The target is a site-specific, adenine-specific DNA methyltransferase from Mycoplasma miroungigenitalium, or possibly one domain of it. The site is a largely helical surface with neighboring loops, mixing aliphatic, aromatic and polar side chains.

Target sequence: MYRTFHRRRSSFFHIQPKDFIINDINSELINTYKCFTNKRNYNGLIKILENHALNHNDEYFYEIRYLDRDSNFSLLTRPERAARLIYLNKSCFNGLYRVNKKGFFNVPSGKKNIVKLFDNENFDSI

The starting design, a 63-residue minibinder with two helices, is our first reference: MEEEEEEEEEVDYENLKKLRGFFYELYKSALKKYGDEFSPENRAKLEKIYKQIDKEIEEKLKQ

Modelled complex:
Amino acid sequence: MYRTFHRRRSSFFHIQPKDFIINDINSELINTYKCFTNKRNYNGLIKILENHALNHNDEYFYEIRYLDRDSNFSLLTRPERAARLIYLNKSCFNGLYRVNKKGFFNVPSGKKNIVKLFDNENFDSI
Amino acid sequence: MEEEEEEEEEVDYENLKKLRGFFYELYKSALKKYGDEFSPENRAKLEKIYKQIDKEIEEKLKQ
Repeated sequence: MYRTFHRRRSSFFHIQPKDFIINDINSELINTYKCFTNKRNYNGLIKILENHALNHNDEYFYEIRYLDRDSNFSLLTRPERAARLIYLNKSCFNGLYRVNKKGFFNVPSGKKNIVKLFDNENFDSI
Repeated sequence: MEEEEEEEEEVDYENLKKLRGFFYELYKSALKKYGDEFSPENRAKLEKIYKQIDKEIEEKLKQ
């Protein structure tokens, strides 16, 4: 949220939101990897991804994106967090990764009617 | 009870190949968006975790 200037330069150039971004990215990578290395978590992940694909539209995209702003975000299971990461990446504008100063994902919808997240064959588009 | 199913290696190795690609693109996207703003130390933190995971995947794919 709030950044502190620690040097004699202007506060604008030395606000450091990047530390939380790095920690968030690393946390999501580790979580998603753990879903792929445990059969039960992997099966849960695929089921949730299929549900996201079936429900996908612009409104649903913003509901899923909003989850990191909800006070219950910490209650998401490993498969739910991994599915959200993958869904947002495949359904957002240009596959961009961007968060605001509070760490909330803020890339708009890619406005796709159909998204291909996963099928039994693989993640070919990844 | 839940742990009894881990005997099957827990992973479809073909899906690990796709995960490597997804992780690479995510890592590259973060560097493109924020790389010039990261300190050398913060870039090293991101790189370390990515490379550790990628190495573990590579080792599993060799099995």

All structures and binding effects here are computed, not measured, and may be mistaken. Every substitution is in the binder, and target residues are labeled as such.

## Mutant 1

N15->I, F22->R, I53->V and E56->K come together. N15 hydrogen-bonds to target Y42, F22 rests on target L85, I86 and N89, I53 meets target L29 and Y33, and E56 hydrogen-bonds to that same tyrosine.

The set is predicted to be harmful, and no reliable binding pose emerges. Putting charged arginine against a hydrophobic patch is one plausible cause.

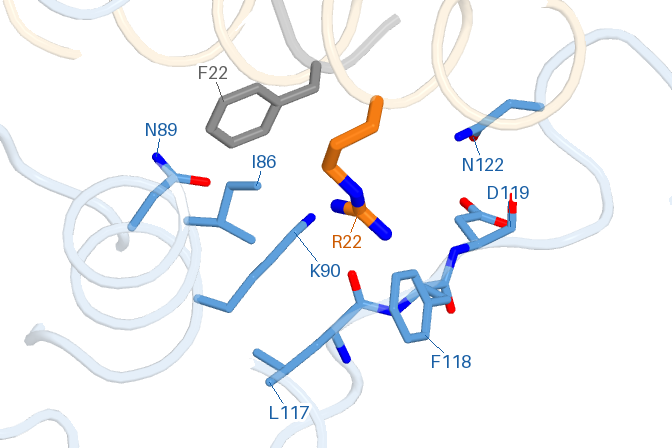
F22->R near target I86, N89 and K90, with the old side chain gray, the new one orange and target residues blue. Here and below, any dashes link polar atoms that lie close in one sampled model; the discussion ignores those that don't recur across predictions.

## Mutant 2

Here the substitutions are V11->E, K33->F, I49->T and I57->E. V11 touches target F36 and T37, K33 grazes target Y97, I49 lies against target N26 and I30, and I57 against target Y33.

This mutant underperforms in silico, and its placement is uncertain. Three hydrophobic side chains become polar or charged, which probably makes them costlier to bury.

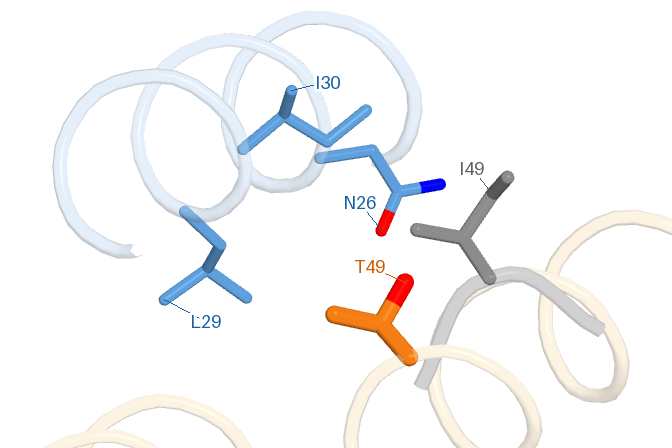
I49->T beside target N26, L29 and I30.

## Mutant 3

K45->M alters a lysine that only brushes target I22 and N26, while E56->I replaces a hydrogen-bond partner of target Y33.

The modelled interaction gets weaker, with no dependable pose. Isoleucine cannot make that bond and branches near the backbone, so it may fit poorly against the tyrosine.

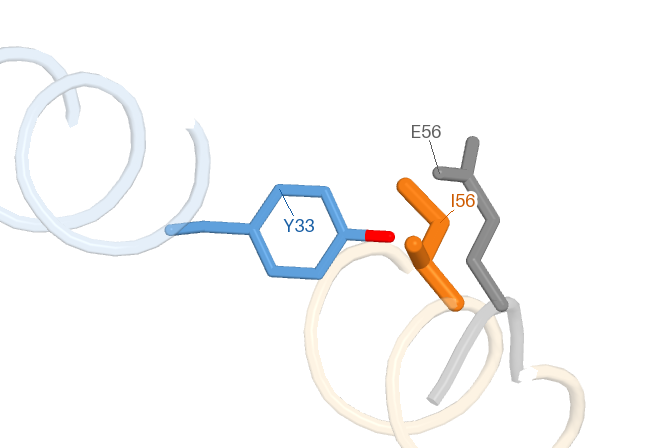
E56->I beside target Y33.

## Mutant 4

N15->S is paired with E37->Y. N15 bonds to target Y42 and touches target F118, and E37 forms a salt bridge with target K18.

The pair is predicted to be harmless, though no improvement. Serine's hydroxyl keeps the hydrogen bond but misses target F118, and Y37 leans on target K18 without a salt bridge. New contacts, binder E9 with target K39 and binder K18 with target D119, may offset the losses.

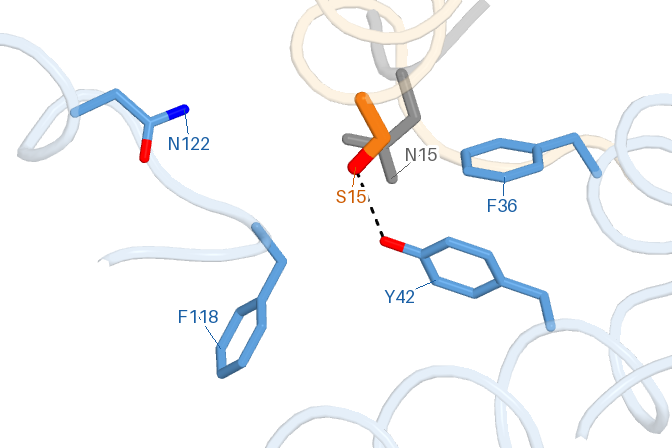
N15->S among target F36, Y42 and F118.

## Mutant 5

E8->Y and K45->Y put rings at the fringe, where E8 skims target K39 and K45 skims target I22 and N26.

A weaker binder is expected, and the complex is poorly defined. Such faint original contacts do not explain the decline.

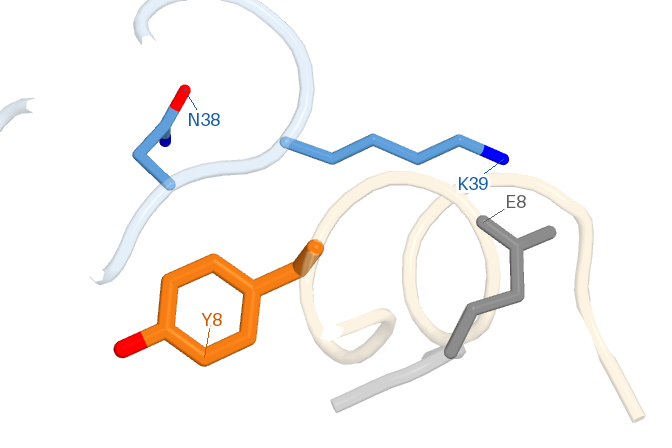
E8->Y, overlaid on the reference pose, near target N38 and K39.

## Mutant 6

L16->Q and L26->G replace two leucines in the first helix. L16 contacts target F36, and L26 nestles among target L29, L85 and Y97.

Together they are predicted to diminish binding, leaving no trustworthy pose. Glycine probably opens a cavity and loosens the helix, while glutamine is a more polar neighbor for a phenyl ring.

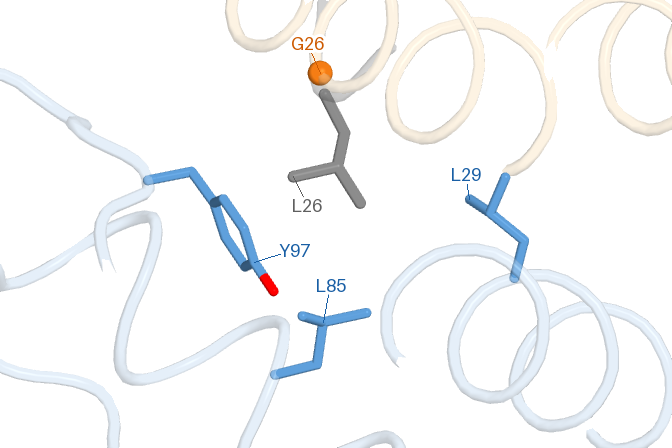
L26->G, overlaid on the reference pose, with target L29, L85 and Y97.

## Mutant 7

In the second helix, L46->P changes the residue covering target I22 and I25, and I57->V shortens one touching target Y33.

The mutant underperforms in silico and cannot be placed with confidence. Proline lacks the backbone NH needed within a helix, so distortion is a likely contributor.

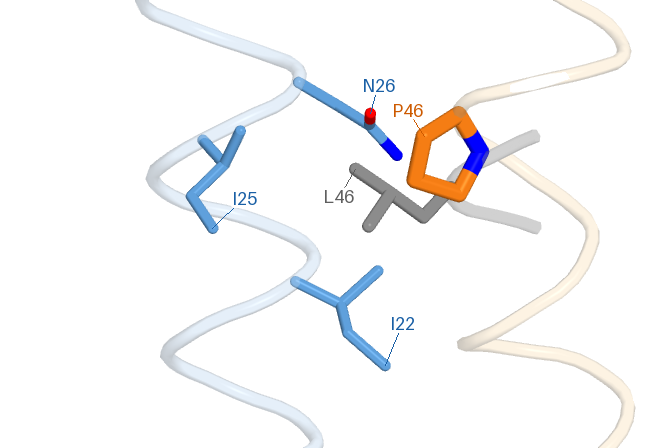
L46->P, overlaid on the reference pose, facing target I22, I25 and N26.

## Mutant 8

E2->K reverses a charge with no lasting target contact. F23->L changes a ring seated against target L29, T32 and Y33.

The modelled interaction weakens, and the pose is unresolved. Leucine may fill this spot less well than a flat ring, although the charge reversal could also matter.

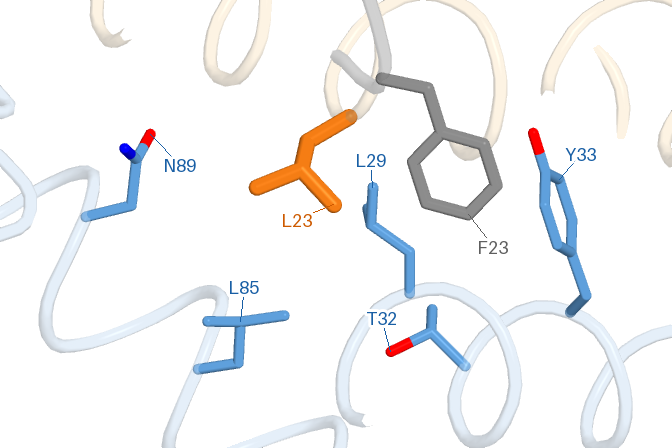
F23->L beside target L29, T32 and Y33.

## Mutant 9

L46->V and I57->R revisit the leucine on target I22 and I25 and the isoleucine on target Y33.

These substitutions are predicted to be harmful, with no convincing pose. Valine has less reach and favors helices less than leucine, and arginine brings charge to a hydrophobic contact. Either could be responsible.

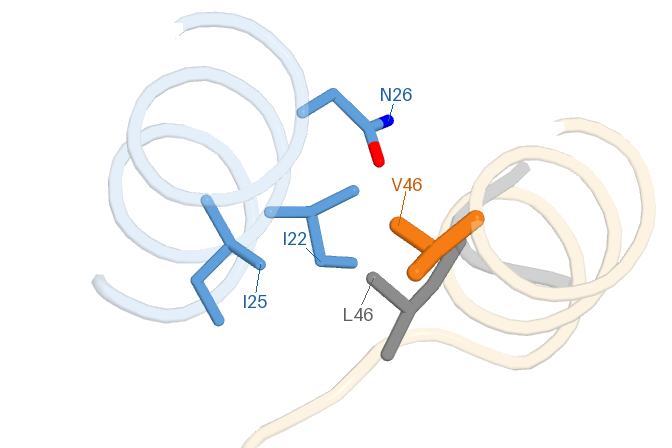
L46->V, overlaid on the reference pose, facing target I22, I25 and N26.

## Mutant 10

N15->L comes with Y34->M. N15 bonds to target Y42, while Y34 rests on target I21 and hydrogen-bonds to the backbone of target V99.

This is expected to be a weaker binder, and its orientation is unclear. Neither new side chain is suited to those bonds. At position 15, only the mutant with polar serine has held level.

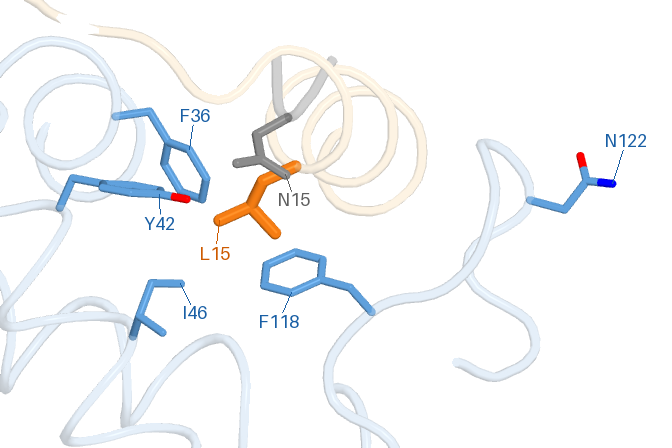
N15->L among target F36, Y42 and F118.

## Mutant 11

N42->Q lengthens an amide that hydrogen-bonds to target D19 and touches target I22. L61->I changes a residue without a steady target contact.

The mutant outperforms the reference in silico by a wide margin and takes its place, carrying both substitutions forward. Q42 keeps the same partners, I61 stays off the interface, and the backbone of binder K45 gains a hydrogen bond to target N26. The longer amide may let the helix sit better, but the contacts hardly explain so large a gain.

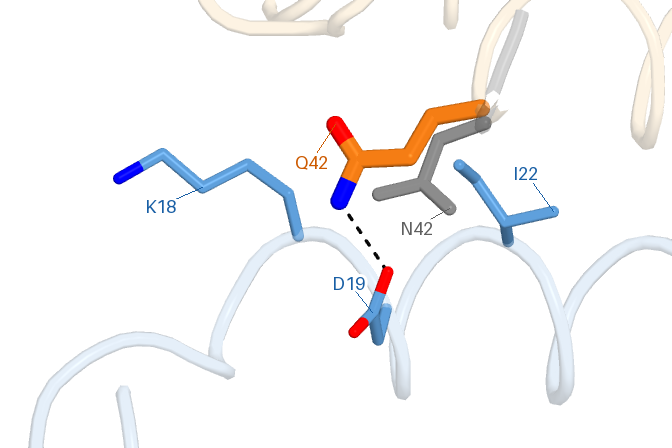
N42->Q near target K18, D19 and I22.

## Mutant 12

G21->R adds a side chain where there is no persistent target contact. K33->V replaces a lysine that now lies against target R98.

The pair is predicted to boost binding, and both join the reference. V33 still touches target R98, R21 finds no steady partner, and binder L19 reaches target F118. Removing a positive charge beside arginine may relieve repulsion, and replacing glycine may stiffen the helix.

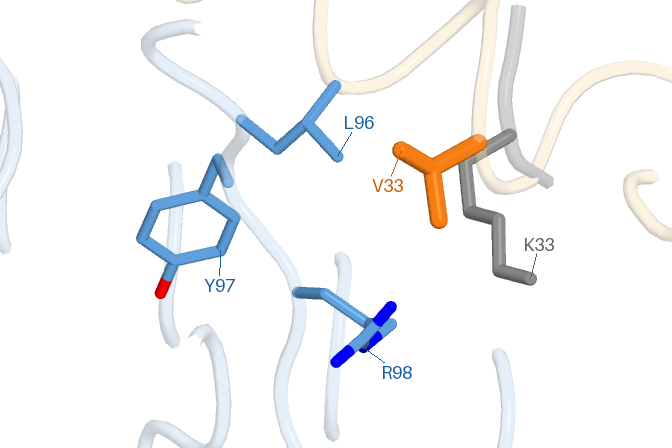
K33->V beside target L96, Y97 and R98.

## Mutant 13

This mutant combines F23->H, E25->K, I53->Y and E56->M. F23 touches target L29, T32 and Y33, and E25 has no regular partner. I53 meets target L29, I30 and Y33, and E56 hydrogen-bonds to target Y33.

The modelled interaction gets stronger, so all four enter the reference. H23 hydrogen-bonds to target T32 and the backbone of target L29. Y53 bonds to target N26 while covering target L29 and I30. M56 touches target Y33 without the old bond, which therefore seems dispensable, and K25 sits near the like charge of target K90. Rings that both pack and bond may suit this mixed surface, but no single substitution can be credited.

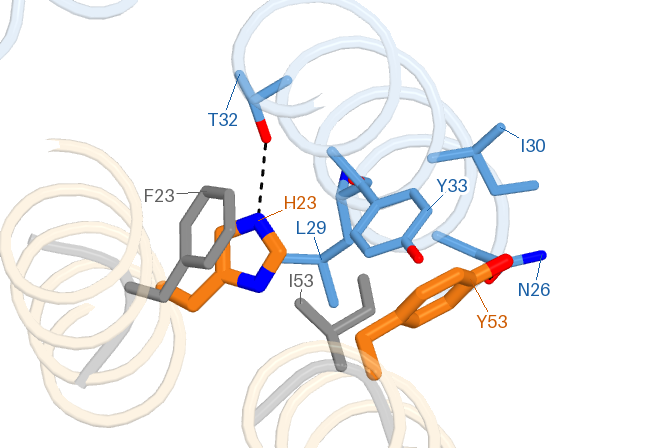
I53->Y and F23->H with target N26, L29, I30, T32 and Y33.

## Mutant 14

E2->S and E9->D alter the binder's tail, where E2 has no steady contact and E9 grazes target N38. H23->F changes the partner of target L29 and T32. Y34->Q replaces a ring that now touches target K18, I21 and R98 and bonds to the target V99 backbone.

The combination is predicted to diminish binding. F23 exchanges its hydrogen bonds for contact with target Y33. Q34 keeps the backbone bond and target R98 but loses target K18 and I21, so reduced packing is a possible cause.

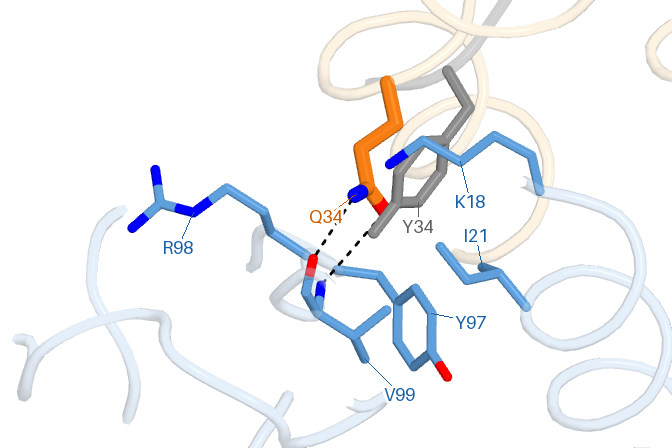
Y34->Q among target K18, I21, R98 and V99.

## Mutant 15

Y34->Q now accompanies K45->R. Y34 spans target K18, I21, R98 and V99, and K45 leans on target I22.

A much weaker binder is expected, with no credible pose. Arginine's bulkier tip may compound the loss of the ring.

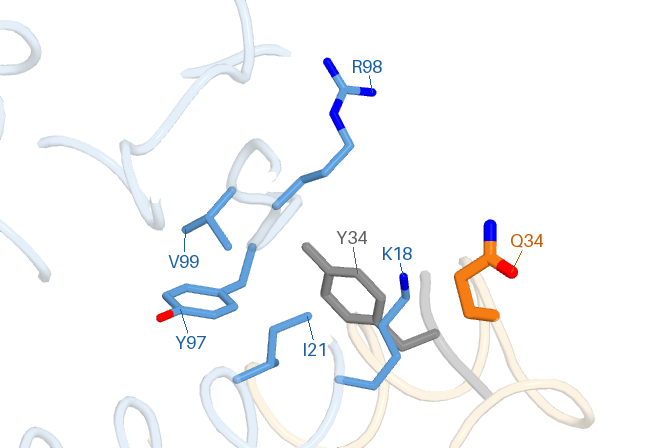
Y34->Q, overlaid on the reference pose, with target K18, I21, R98 and V99.

## Mutant 16

H23->F and Y34->Q appear without the tail substitutions. H23 bonds to target L29 and T32, and Y34 to target V99 while packing around target I21.

This mutant underperforms in silico. F23 again lacks histidine's bonds, and Q34 again keeps its bond but loses target K18 and I21. The tail changes are thus not needed for a decline.

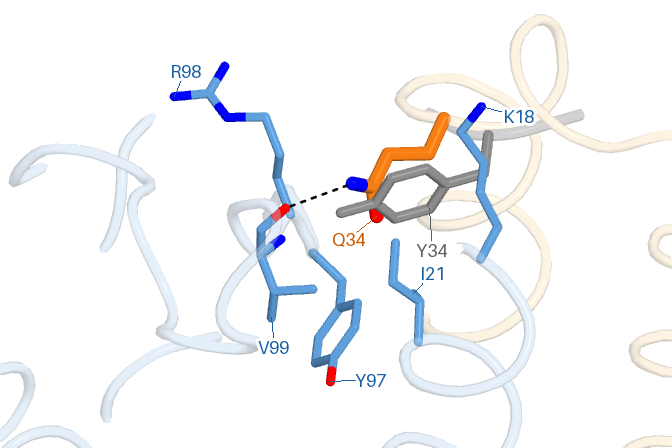
Y34->Q beside target K18, I21, R98 and V99.

## Mutant 17

Y34->M is paired with I49->L. Y34 contacts target K18, I21, R98 and V99, and I49 touches target N26.

The modelled interaction gets far weaker, and no clear pose remains. Methionine offers neither a ring nor a hydroxyl, which probably matters, though leucine's different shape may contribute.

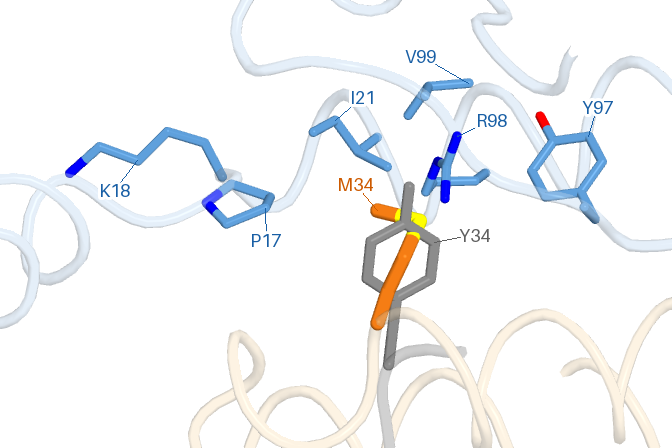
Y34->M among target K18, I21, R98 and V99.

## Mutant 18

E6->K changes a tail residue with no stable contact, and H23->F replaces the ring bonded to target L29 and T32.

Predicted binding is essentially unchanged, and the reference stays. F23 rests on target L29, T32 and Y33, apparently making up in packing for the lost bonds. This points to Y34->Q as the main liability in mutant 16.

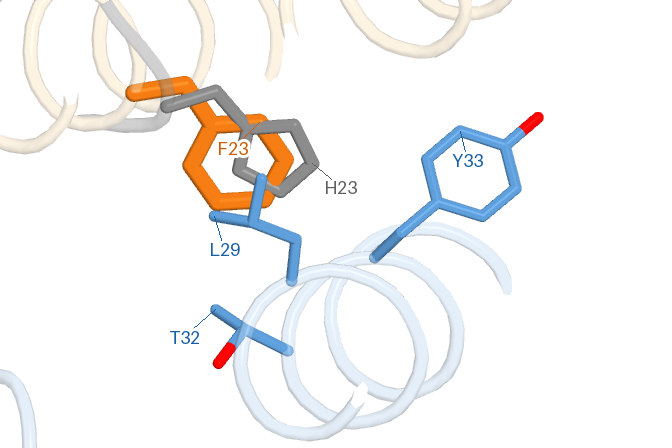
H23->F beside target L29, T32 and Y33.

## Mutant 19

H23->F comes with A30->I. H23 bonds to target L29 and T32, while A30 barely reaches target I25.

The pair is predicted to be harmless but brings no gain. F23 packs as before, I30 contacts target I25 and Y97, and binder S29 bonds to the target G95 backbone. However, binder L26 and L46 both lose target I25, so the new packing may merely displace the old.

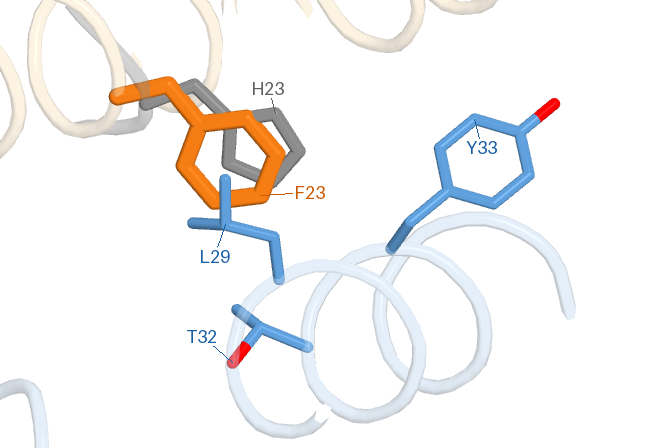
H23->F with target L29, T32 and Y33.

## What this target wants

The best design is mutant 13, carrying G21->R, F23->H, E25->K, K33->V, N42->Q, I53->Y, E56->M and L61->I. It far outperforms the start in silico, and its interface is confidently modelled.

Final sequence: MEEEEEEEEEVDYENLKKLRRFHYKLYKSALKVYGDEFSPEQRAKLEKIYKQYDKMIEEKIKQ

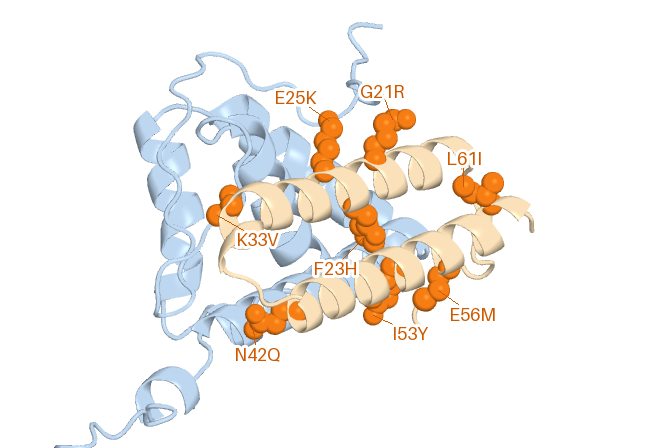
The final complex, with the target pale blue, the binder pale orange and substituted side chains as orange spheres.

The predictions favor a hydrophobic binder face: L19 on target Y33 and F36, F22 on target L85 and I86, L26 and L46 on target I25, and M56 and I57 on target Y33. Rings that pack and hydrogen-bond complement it. Y34 has the strongest support, since every mutant replacing it fares worse. Y53 suits target N26, L29 and I30, while position 23 accepts histidine or phenylalanine.

Around this face, the models favor asparagine or serine at 15 for target Y42, glutamine at 42 for target D19, and uncharged valine at 33 beside target R98. They argue against glycine or proline in the contacting helices, and against shrinking or charging the core hydrophobic side chains. Because substitutions always come in groups, each of these preferences remains an inference.